Student: An arginine juts from a leucine-rich helix at this site, beside a strand with backbone available for pairing. The target is a diguanylate cyclase (GGDEF) domain-containing protein from Arboricoccus pini, possibly just one domain of it, and the binder is a nanobody, numbered sequentially.

Target: MHFFAFYDVLTGLPNRRLFLEKLLQSLEHARVINGMVAVLLLDLDRFRLINESLGFATGDQVLSAVAGRLVAQLGEQETTARLSSDEFIILVPNVGSVEAAGKMARHLLETIRSGLVLADHELSL

Starting nanobody: QVQLVESGGGLVQPGGSLRLSCAASGFTGILYLMGWYRQAPGKQRELVARFDILGNTNYADSVKGRFTISGDNAKNTVYLQMNSLKPEDTAVYYCNAATISPGFVVEVYDYWGQGTQVTVSS

Computed backbone of the complex, before any changes:
């Protein structure tokens, strides 16, 4: 099994393939226990502008910072993956309610939307 | 209206072969899992073979090497090729399909066919 087959090189996060495999495992478990799974899609609204205005090196620093913030907020049960240049997706395999999933989503957005200071620029995402 | 249409059952001699098929239609959301379960008289329903949207397969130990599950994603159809049939394979075979709802919170929905009889006897 090759690291690059399942992980994003820049962020070290699972890629799309590993995410989908973990999602299928979580769905099977949810069938057995009649549980709920949440899937959160995060798009970085201004990521292309950051690359165009501040360069790809700054863009890469933004992606790594977002990845770090997501991992810091999530436990071992959750899976975070990078799907594309500006898309992250989070698997929450066992949510207690729709309300709990919504609260987690709002908290993650607040954490990501906090300003970033990179090379003397404050960025809003 | 979700419909699972099964076909291919019947009577066969030991060592013979049968091919089951199951086509799913009328579902909403994403069909991510299809498979076959079986139930012999007086026994609990058991998994026979399962196929997911990524192409992963899972087989009961009692059928490994003899049964092959395959799918046609374009037709939402799953097939079970049953070779080297034994009398203990006699059961009603049920198609199973699972879908997920689109959206933030994902709900799983299970569907079952009416079953098709497979009888293996001399």
């Amino acid at each position: 099994m090759h690291f690059f087959a399942f992980y994003d090189v820049l962020t070290g996060l699972p890629n799309r393939r590993l995410f989908l495999e973990k999602l299928l495992q979580s769905l099977e478990h949810a069938r057995v226990i009649n549980g709920m799974v949440a899937v959160l899609l995060l798009d970085l609204d201004r990521f292309r502008l950051i690359n165009e205005s501040l360069g790809f090196a700054t863009g890469d620093q933004v992606l790594s910072a977002v990845a770090g913030r997501l991992v810091a907020q999530l436990g071992e049960q959750e899976t975070t993956a990078r799907l594309s240049s500006d898309e992250f997706i989070i698997l929450v395999p066992n949510v207690g309610s729709v309300e709990a999933a919504g609260k987690m989503a709002r908290h993650l957005l607040e954490t990501i939307r906090s300003g970033l200071v990179l090379a003397d620029h404050e960025l809003s995402l | 209206q979700v419909q699972l249409v099964e076909s291919g059952g019947g009577l066969v001699q030991p060592g013979g072969s049968l091919r089951l098929s199951c086509a799913a239609s009328g579902f909403t959301g994403i069909l991510y899992l299809m498979g076959w379960y079986r139930q012999a008289p007086g026994k609990q329903r058991e998994l026979v073979a399962r196929f997911d949207i990524l192409g992963n397969t899972n087989y009961a130990d009692s059928v490994k090497g003899r049964f092959t599950i395959s799918g046609d994603n374009a037709k939402n159809t799953v097939y079970l090729q049953m070779n080297s049939l034994k009398p203990e394979d006699t059961a009603v075979y049920y198609c199973n399909a699972a879908t997920i709802s689109p959206g933030f919170v994902v709900e799983v929905y299970d569907y079952w066919g009416q079953g098709t009889q497979v009888t293996v006897s001399s």

How do they meet?

Tutor: All structures and outcomes here come from computational prediction rather than measurement, so real binding may differ. The nanobody's three CDR loops contact the target helix carrying Leu24, Leu27 and that arginine, Arg31. CDR3 also pairs with the target strand at Val37 and Val39.

Student: Take I100L/F104V/V108T in CDR3. Ile100 touches target Leu27, and Val108 touches target Leu27 and Arg31. Phe104 pairs its backbone with target Val39 and lies against Leu40, Ala101, Gly102 and Ala105 there. What happens?

Tutor: Predicted affinity is lower, and no reliable pose emerges. Losing the aromatic ring or adding a polar threonine may weaken hydrophobic packing, but the replacements cannot be separated. The start remains the incumbent, our best design so far.

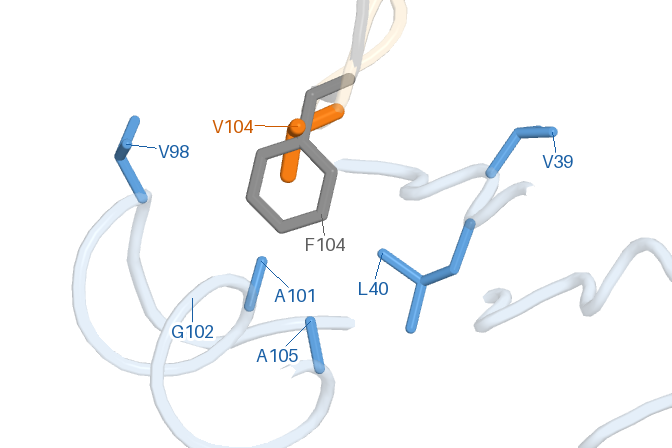
F104V near target Val39, Leu40 and Ala101, with the old side chain gray, the new one orange and target residues blue. Dashes in these pictures mark polar contacts in a single prediction; the text follows the consensus of the predictions, so the two can differ.

Student: Asp110 in CDR3 forms a salt bridge with target Arg31. What about D110G?

Tutor: It underperforms in silico, leaving the binder's placement uncertain. Glycine removes the negative charge and loosens the backbone, and either could matter.

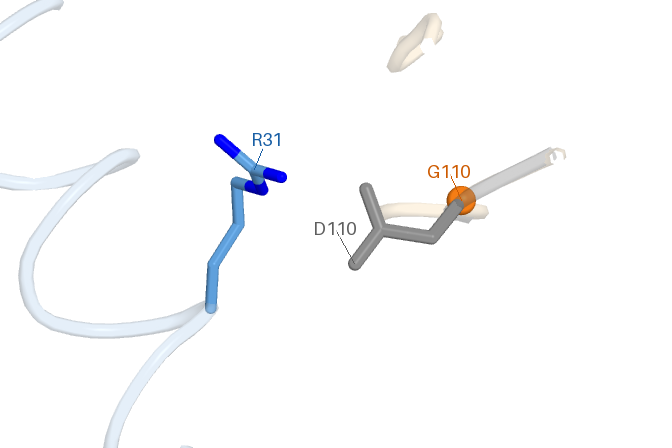
D110G beside target Arg31, with the variant laid onto the earlier pose.

Student: And L33E/A98K/Y109N? Leu33 in CDR1 and Ala98 in CDR3 both rest against target Arg31, while binder Tyr109 has no consistent contact.

Tutor: That is expected to reduce affinity sharply. There is no dependable pose to inspect, but lysine might crowd and repel the arginine, and glutamate might be costly to bury.

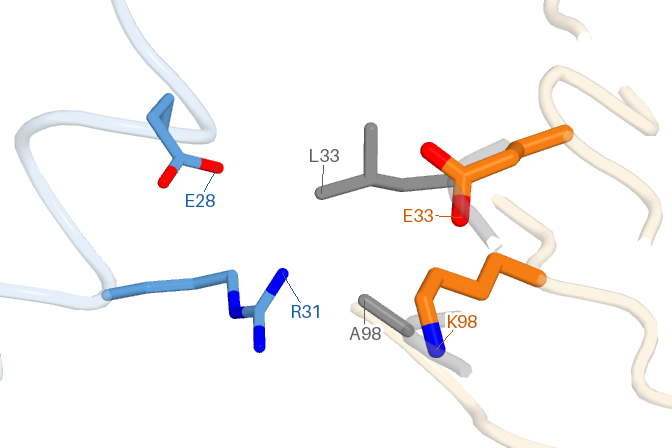
L33E/A98K with target Glu28 and Arg31.

Student: Gly55 in CDR2 makes no lasting contact. How does G55D fare?

Tutor: Predicted affinity is about the same. Aspartate finds no steady partner either, which probably explains why, and the incumbent stays.

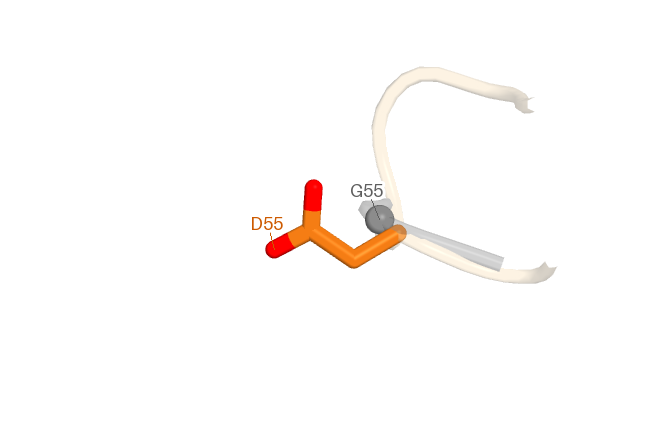
G55D, with no target residue close enough to draw.

Student: Glu107 in CDR3 also lacks a steady partner. What does E107K do?

Tutor: It outperforms the start in silico and becomes the incumbent. The lysine lies against target Met36. Binder Asp110 adds packing against target Arg31, while binder Val106 loses its contact with target Val39. Lysine's long hydrocarbon stem may suit methionine, though the charge reversal could also contribute.

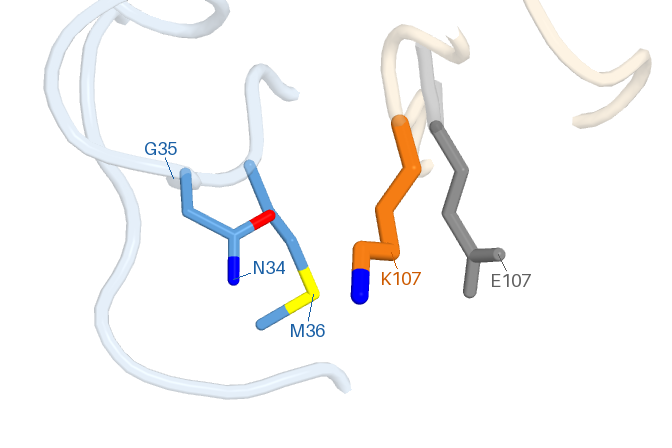
E107K beside target Asn34, Gly35 and Met36.

Student: In this incumbent, binder Leu33 only grazes target Glu28 and Arg31. What about L33W?

Tutor: Predicted affinity is far lower, and the binder has no convincing placement. There may be too little room for tryptophan beside the helix. Leucine stays.

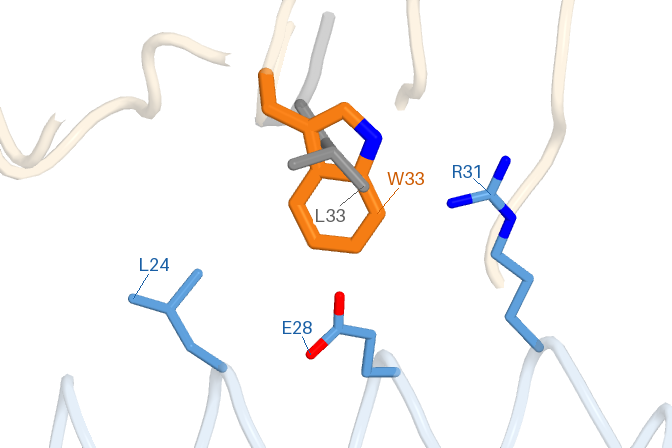
L33W with target Leu24, Glu28 and Arg31.

Student: Consider Y32L/K107R. Tyr32 in CDR1 sits against target Leu24 and Leu27, and binder Lys107 against target Met36.

Tutor: The pair underperforms the incumbent in silico. Both new side chains keep those partners, and binder Leu33 and Ala98 gain packing against target Arg31. However, binder Asp52 now lies near the like-charged target Glu28. That repulsion or the lost aromatic ring might be responsible, but the contacts don't settle it.

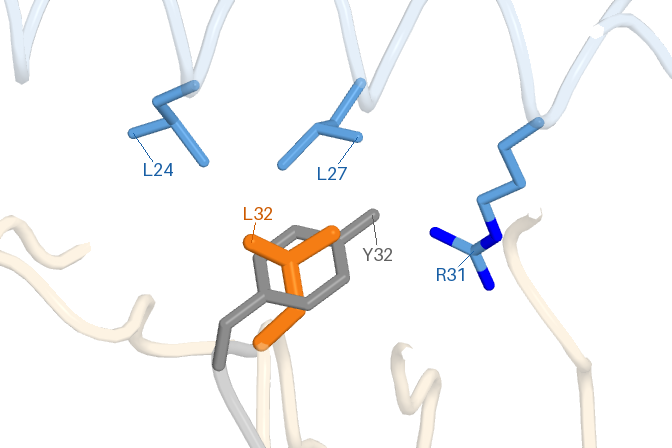
Y32L with target Leu24, Leu27 and Arg31.

Student: What about I100L alone, where the isoleucine touches target Leu27?

Tutor: Expected affinity hardly moves, so the incumbent stands. Leucine keeps that contact, though binder Lys107 leaves target Met36. Either isomer seems acceptable, which suggests that F104V, V108T or both caused the earlier triple replacement's setback.

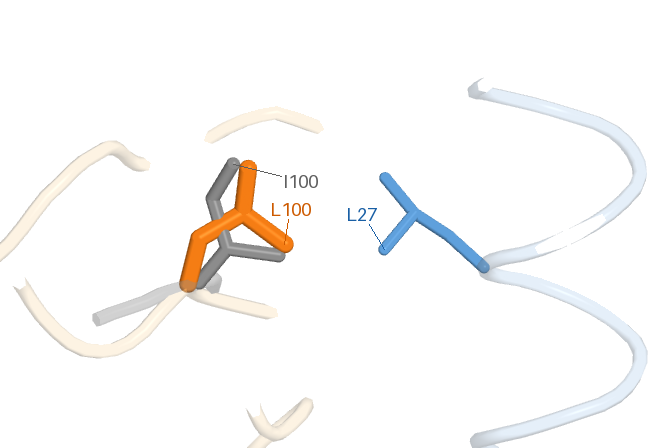
I100L beside target Leu27.

Student: How about R50T/V106L? Arg50 in CDR2 forms a salt bridge with target Glu28 and sits near target Arg31. Binder Val106 pairs its backbone with target Val37.

Tutor: Predicted affinity is higher, and both replacements carry forward. Binder Leu106 keeps the backbone bond and reaches target Leu27 and Val39. Binder Thr50 has no steady contact, and Lys107 loses its hold on target Met36. Fuller packing between helix and strand, relief of repulsion between the arginines, or both may outweigh the lost salt bridge.

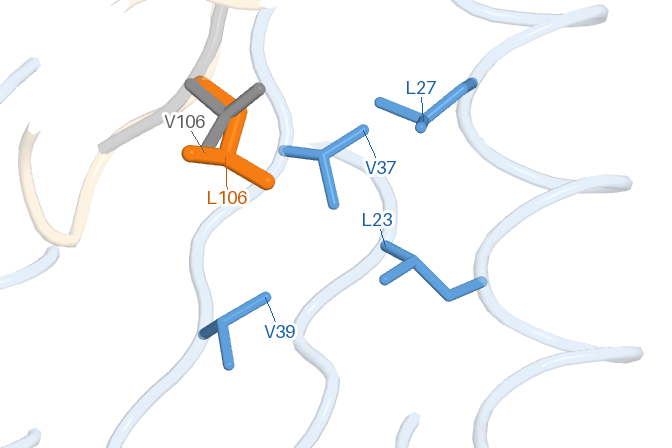
V106L among target Leu23, Leu27, Val37 and Val39.

Student: In L31V/I53Y/G55D, binder Leu31 in CDR1 and Gly55 have no regular partners, and Ile53 in CDR2 just brushes target Leu24. What follows?

Tutor: This design is expected to enhance affinity and becomes the incumbent. Binder Tyr53 nestles against target Leu20 and Leu24 and hydrogen-bonds to their backbone. Binder Tyr32 gains packing and a hydrogen bond with target Glu28, while packing lapses between binder Leu106 and target Val39, and between binder Asp110 and target Arg31. The new tyrosine's ring and hydroxyl offer the likeliest explanation, especially as G55D alone is neutral, but no design isolates it.

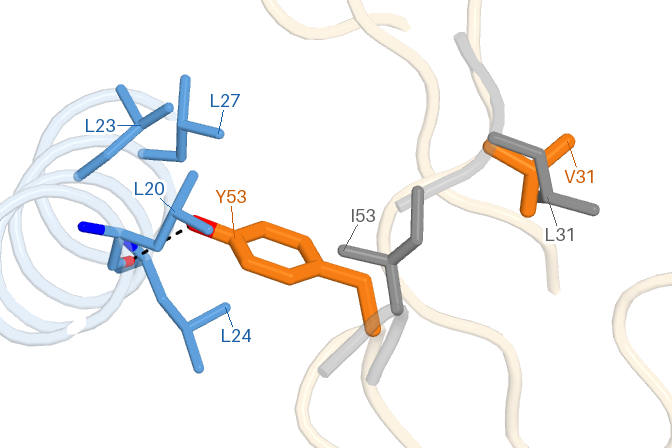
I53Y/L31V with target Leu20, Leu23, Leu24 and Leu27.

Student: What of D52L/Y53V/D110E? It changes that tyrosine on target Leu20 and Leu24, binder Asp52 against target Leu24, and the aspartate bridging to target Arg31.

Tutor: It underperforms in silico by a wide margin. Neither new CDR2 residue holds a contact. Binder Tyr32 also loses packing with target Glu28, and binder Leu54 with target Glu21. Binder Glu110 keeps the salt bridge and Leu106 gains packing along the target strand, so the damage probably comes from CDR2.

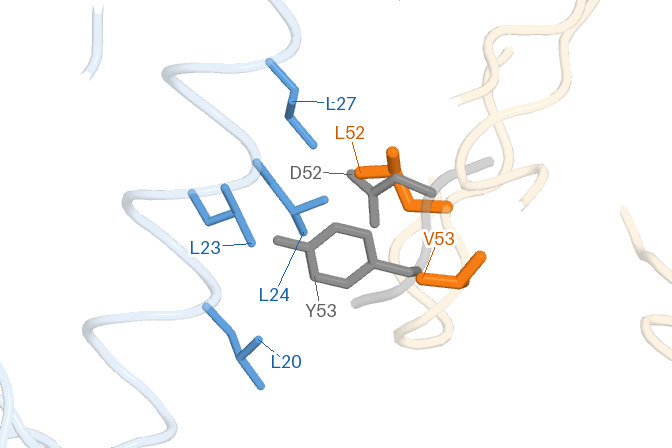
Y53V/D52L with target Leu20, Leu23, Leu24 and Leu27.

Student: And Y53I/V105Y/V108Y? Besides the same tyrosine, it replaces binder Val105, against target Met36 and Val98, and binder Val108, against target Leu27 and Arg31.

Tutor: Predicted affinity is much lower, with no trustworthy pose. Tyrosines may be too bulky for those valine sites, and restoring isoleucine removes the hydroxyl at binder position 53. How much each matters is unknown.

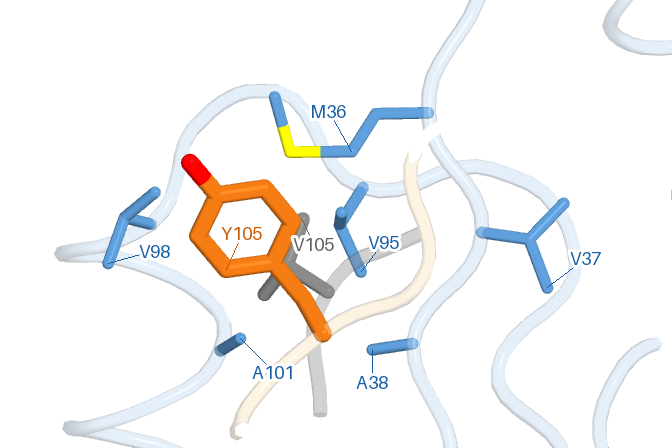
V105Y near target Met36, Val95 and Val98.

Student: Then F104N/L106F/V108R? Binder Phe104 and Leu106 pair with the target strand, the former also touching target Leu40 and Ala101, the latter target Leu27. Binder Val108 meets target Leu27 and Arg31.

Tutor: Together they are expected to reduce affinity greatly, and the binding geometry is unresolved. Asparagine gives up hydrophobic surface, phenylalanine may overfill its space, and arginine may repel target Arg31.

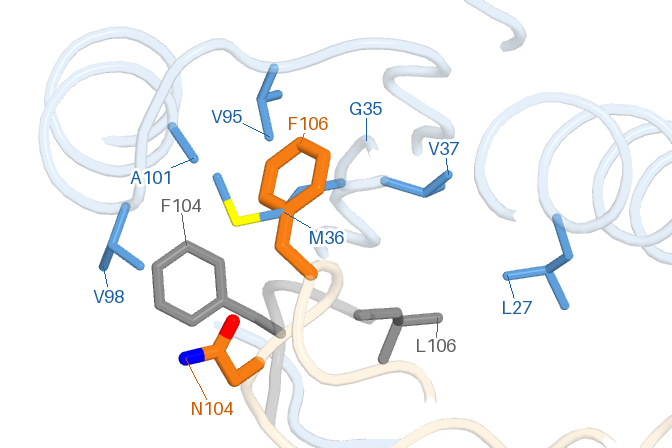
L106F/F104N laid onto the earlier pose, near target Leu27, Val37 and Ala101.

Student: Ile30 in CDR1 has no persistent contact. What does I30L change?

Tutor: It roughly ties with the incumbent in silico and is not kept. Binder Leu106 gains packing against target Val37, but the new leucine finds no steady partner, so this position seems peripheral.

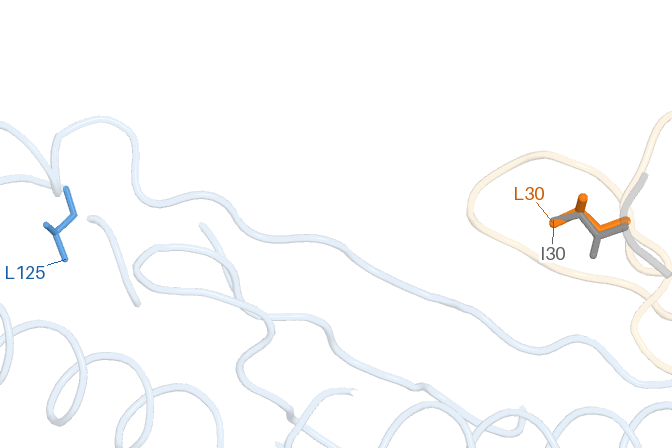
I30L with target Leu125.

Student: How does D52N/N96F fare? Binder Asp52 touches target Leu24, and Asn96 in CDR3 hydrogen-bonds to target Arg31.

Tutor: Predicted affinity is lower. Binder Asn52 keeps its contact, but Phe96 makes no stable one. Binder Leu106 and Asp110 gain packing, apparently too little to compensate. The lost hydrogen bond is a plausible cause, although D52N may contribute.

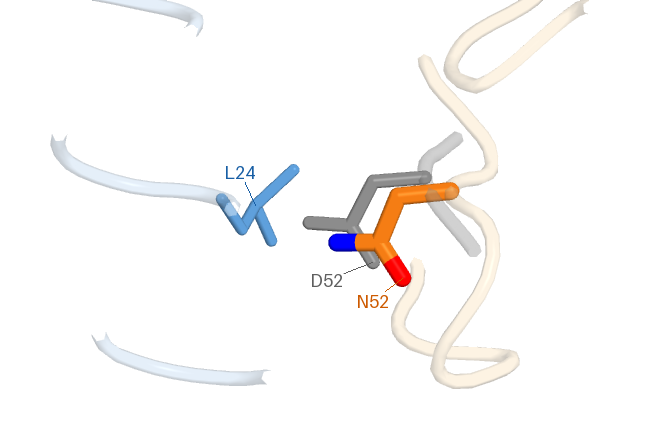
D52N beside target Leu24.

Student: Which design comes out best overall?

Tutor: The one carrying L31V/R50T/I53Y/G55D/V106L/E107K. It far outperforms the start in silico, with moderate confidence in its predicted interface. In that model, binder Lys107 hydrogen-bonds to target Asn34.

Final nanobody: QVQLVESGGGLVQPGGSLRLSCAASGFTGIVYLMGWYRQAPGKQRELVATFDYLDNTNYADSVKGRFTISGDNAKNTVYLQMNSLKPEDTAVYYCNAATISPGFVLKVYDYWGQGTQVTVSS

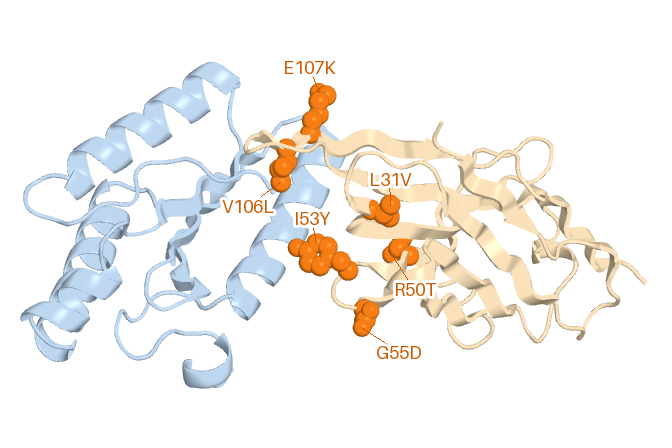
The whole final complex, with the target pale blue, the binder pale orange and side chains that differ from the start as orange spheres.

Student: So what does this target want from a binder?

Tutor: The predictions favor a CDR3 that pairs with the target strand through Phe104 and Leu106, with modestly sized aliphatic side chains at binder positions 100, 105 and 108. Around target Arg31, they favor an acid at binder position 110, a hydrogen-bonding asparagine at 96 and a small alanine at 98. Along the helix, they favor binder Tyr32 and Tyr53, whose rings cover leucines while adding hydrogen bonds, with Asp52 retained alongside. Lysine is preferred to glutamate at binder position 107.

They argue against tryptophan at binder position 33 and glycine at 110. More tentatively, because these replacements come in groups, they discourage positive charges near target Arg31, aromatic bulk at binder positions 96, 105, 106 and 108, and giving up the rings at 32, 53 and 104.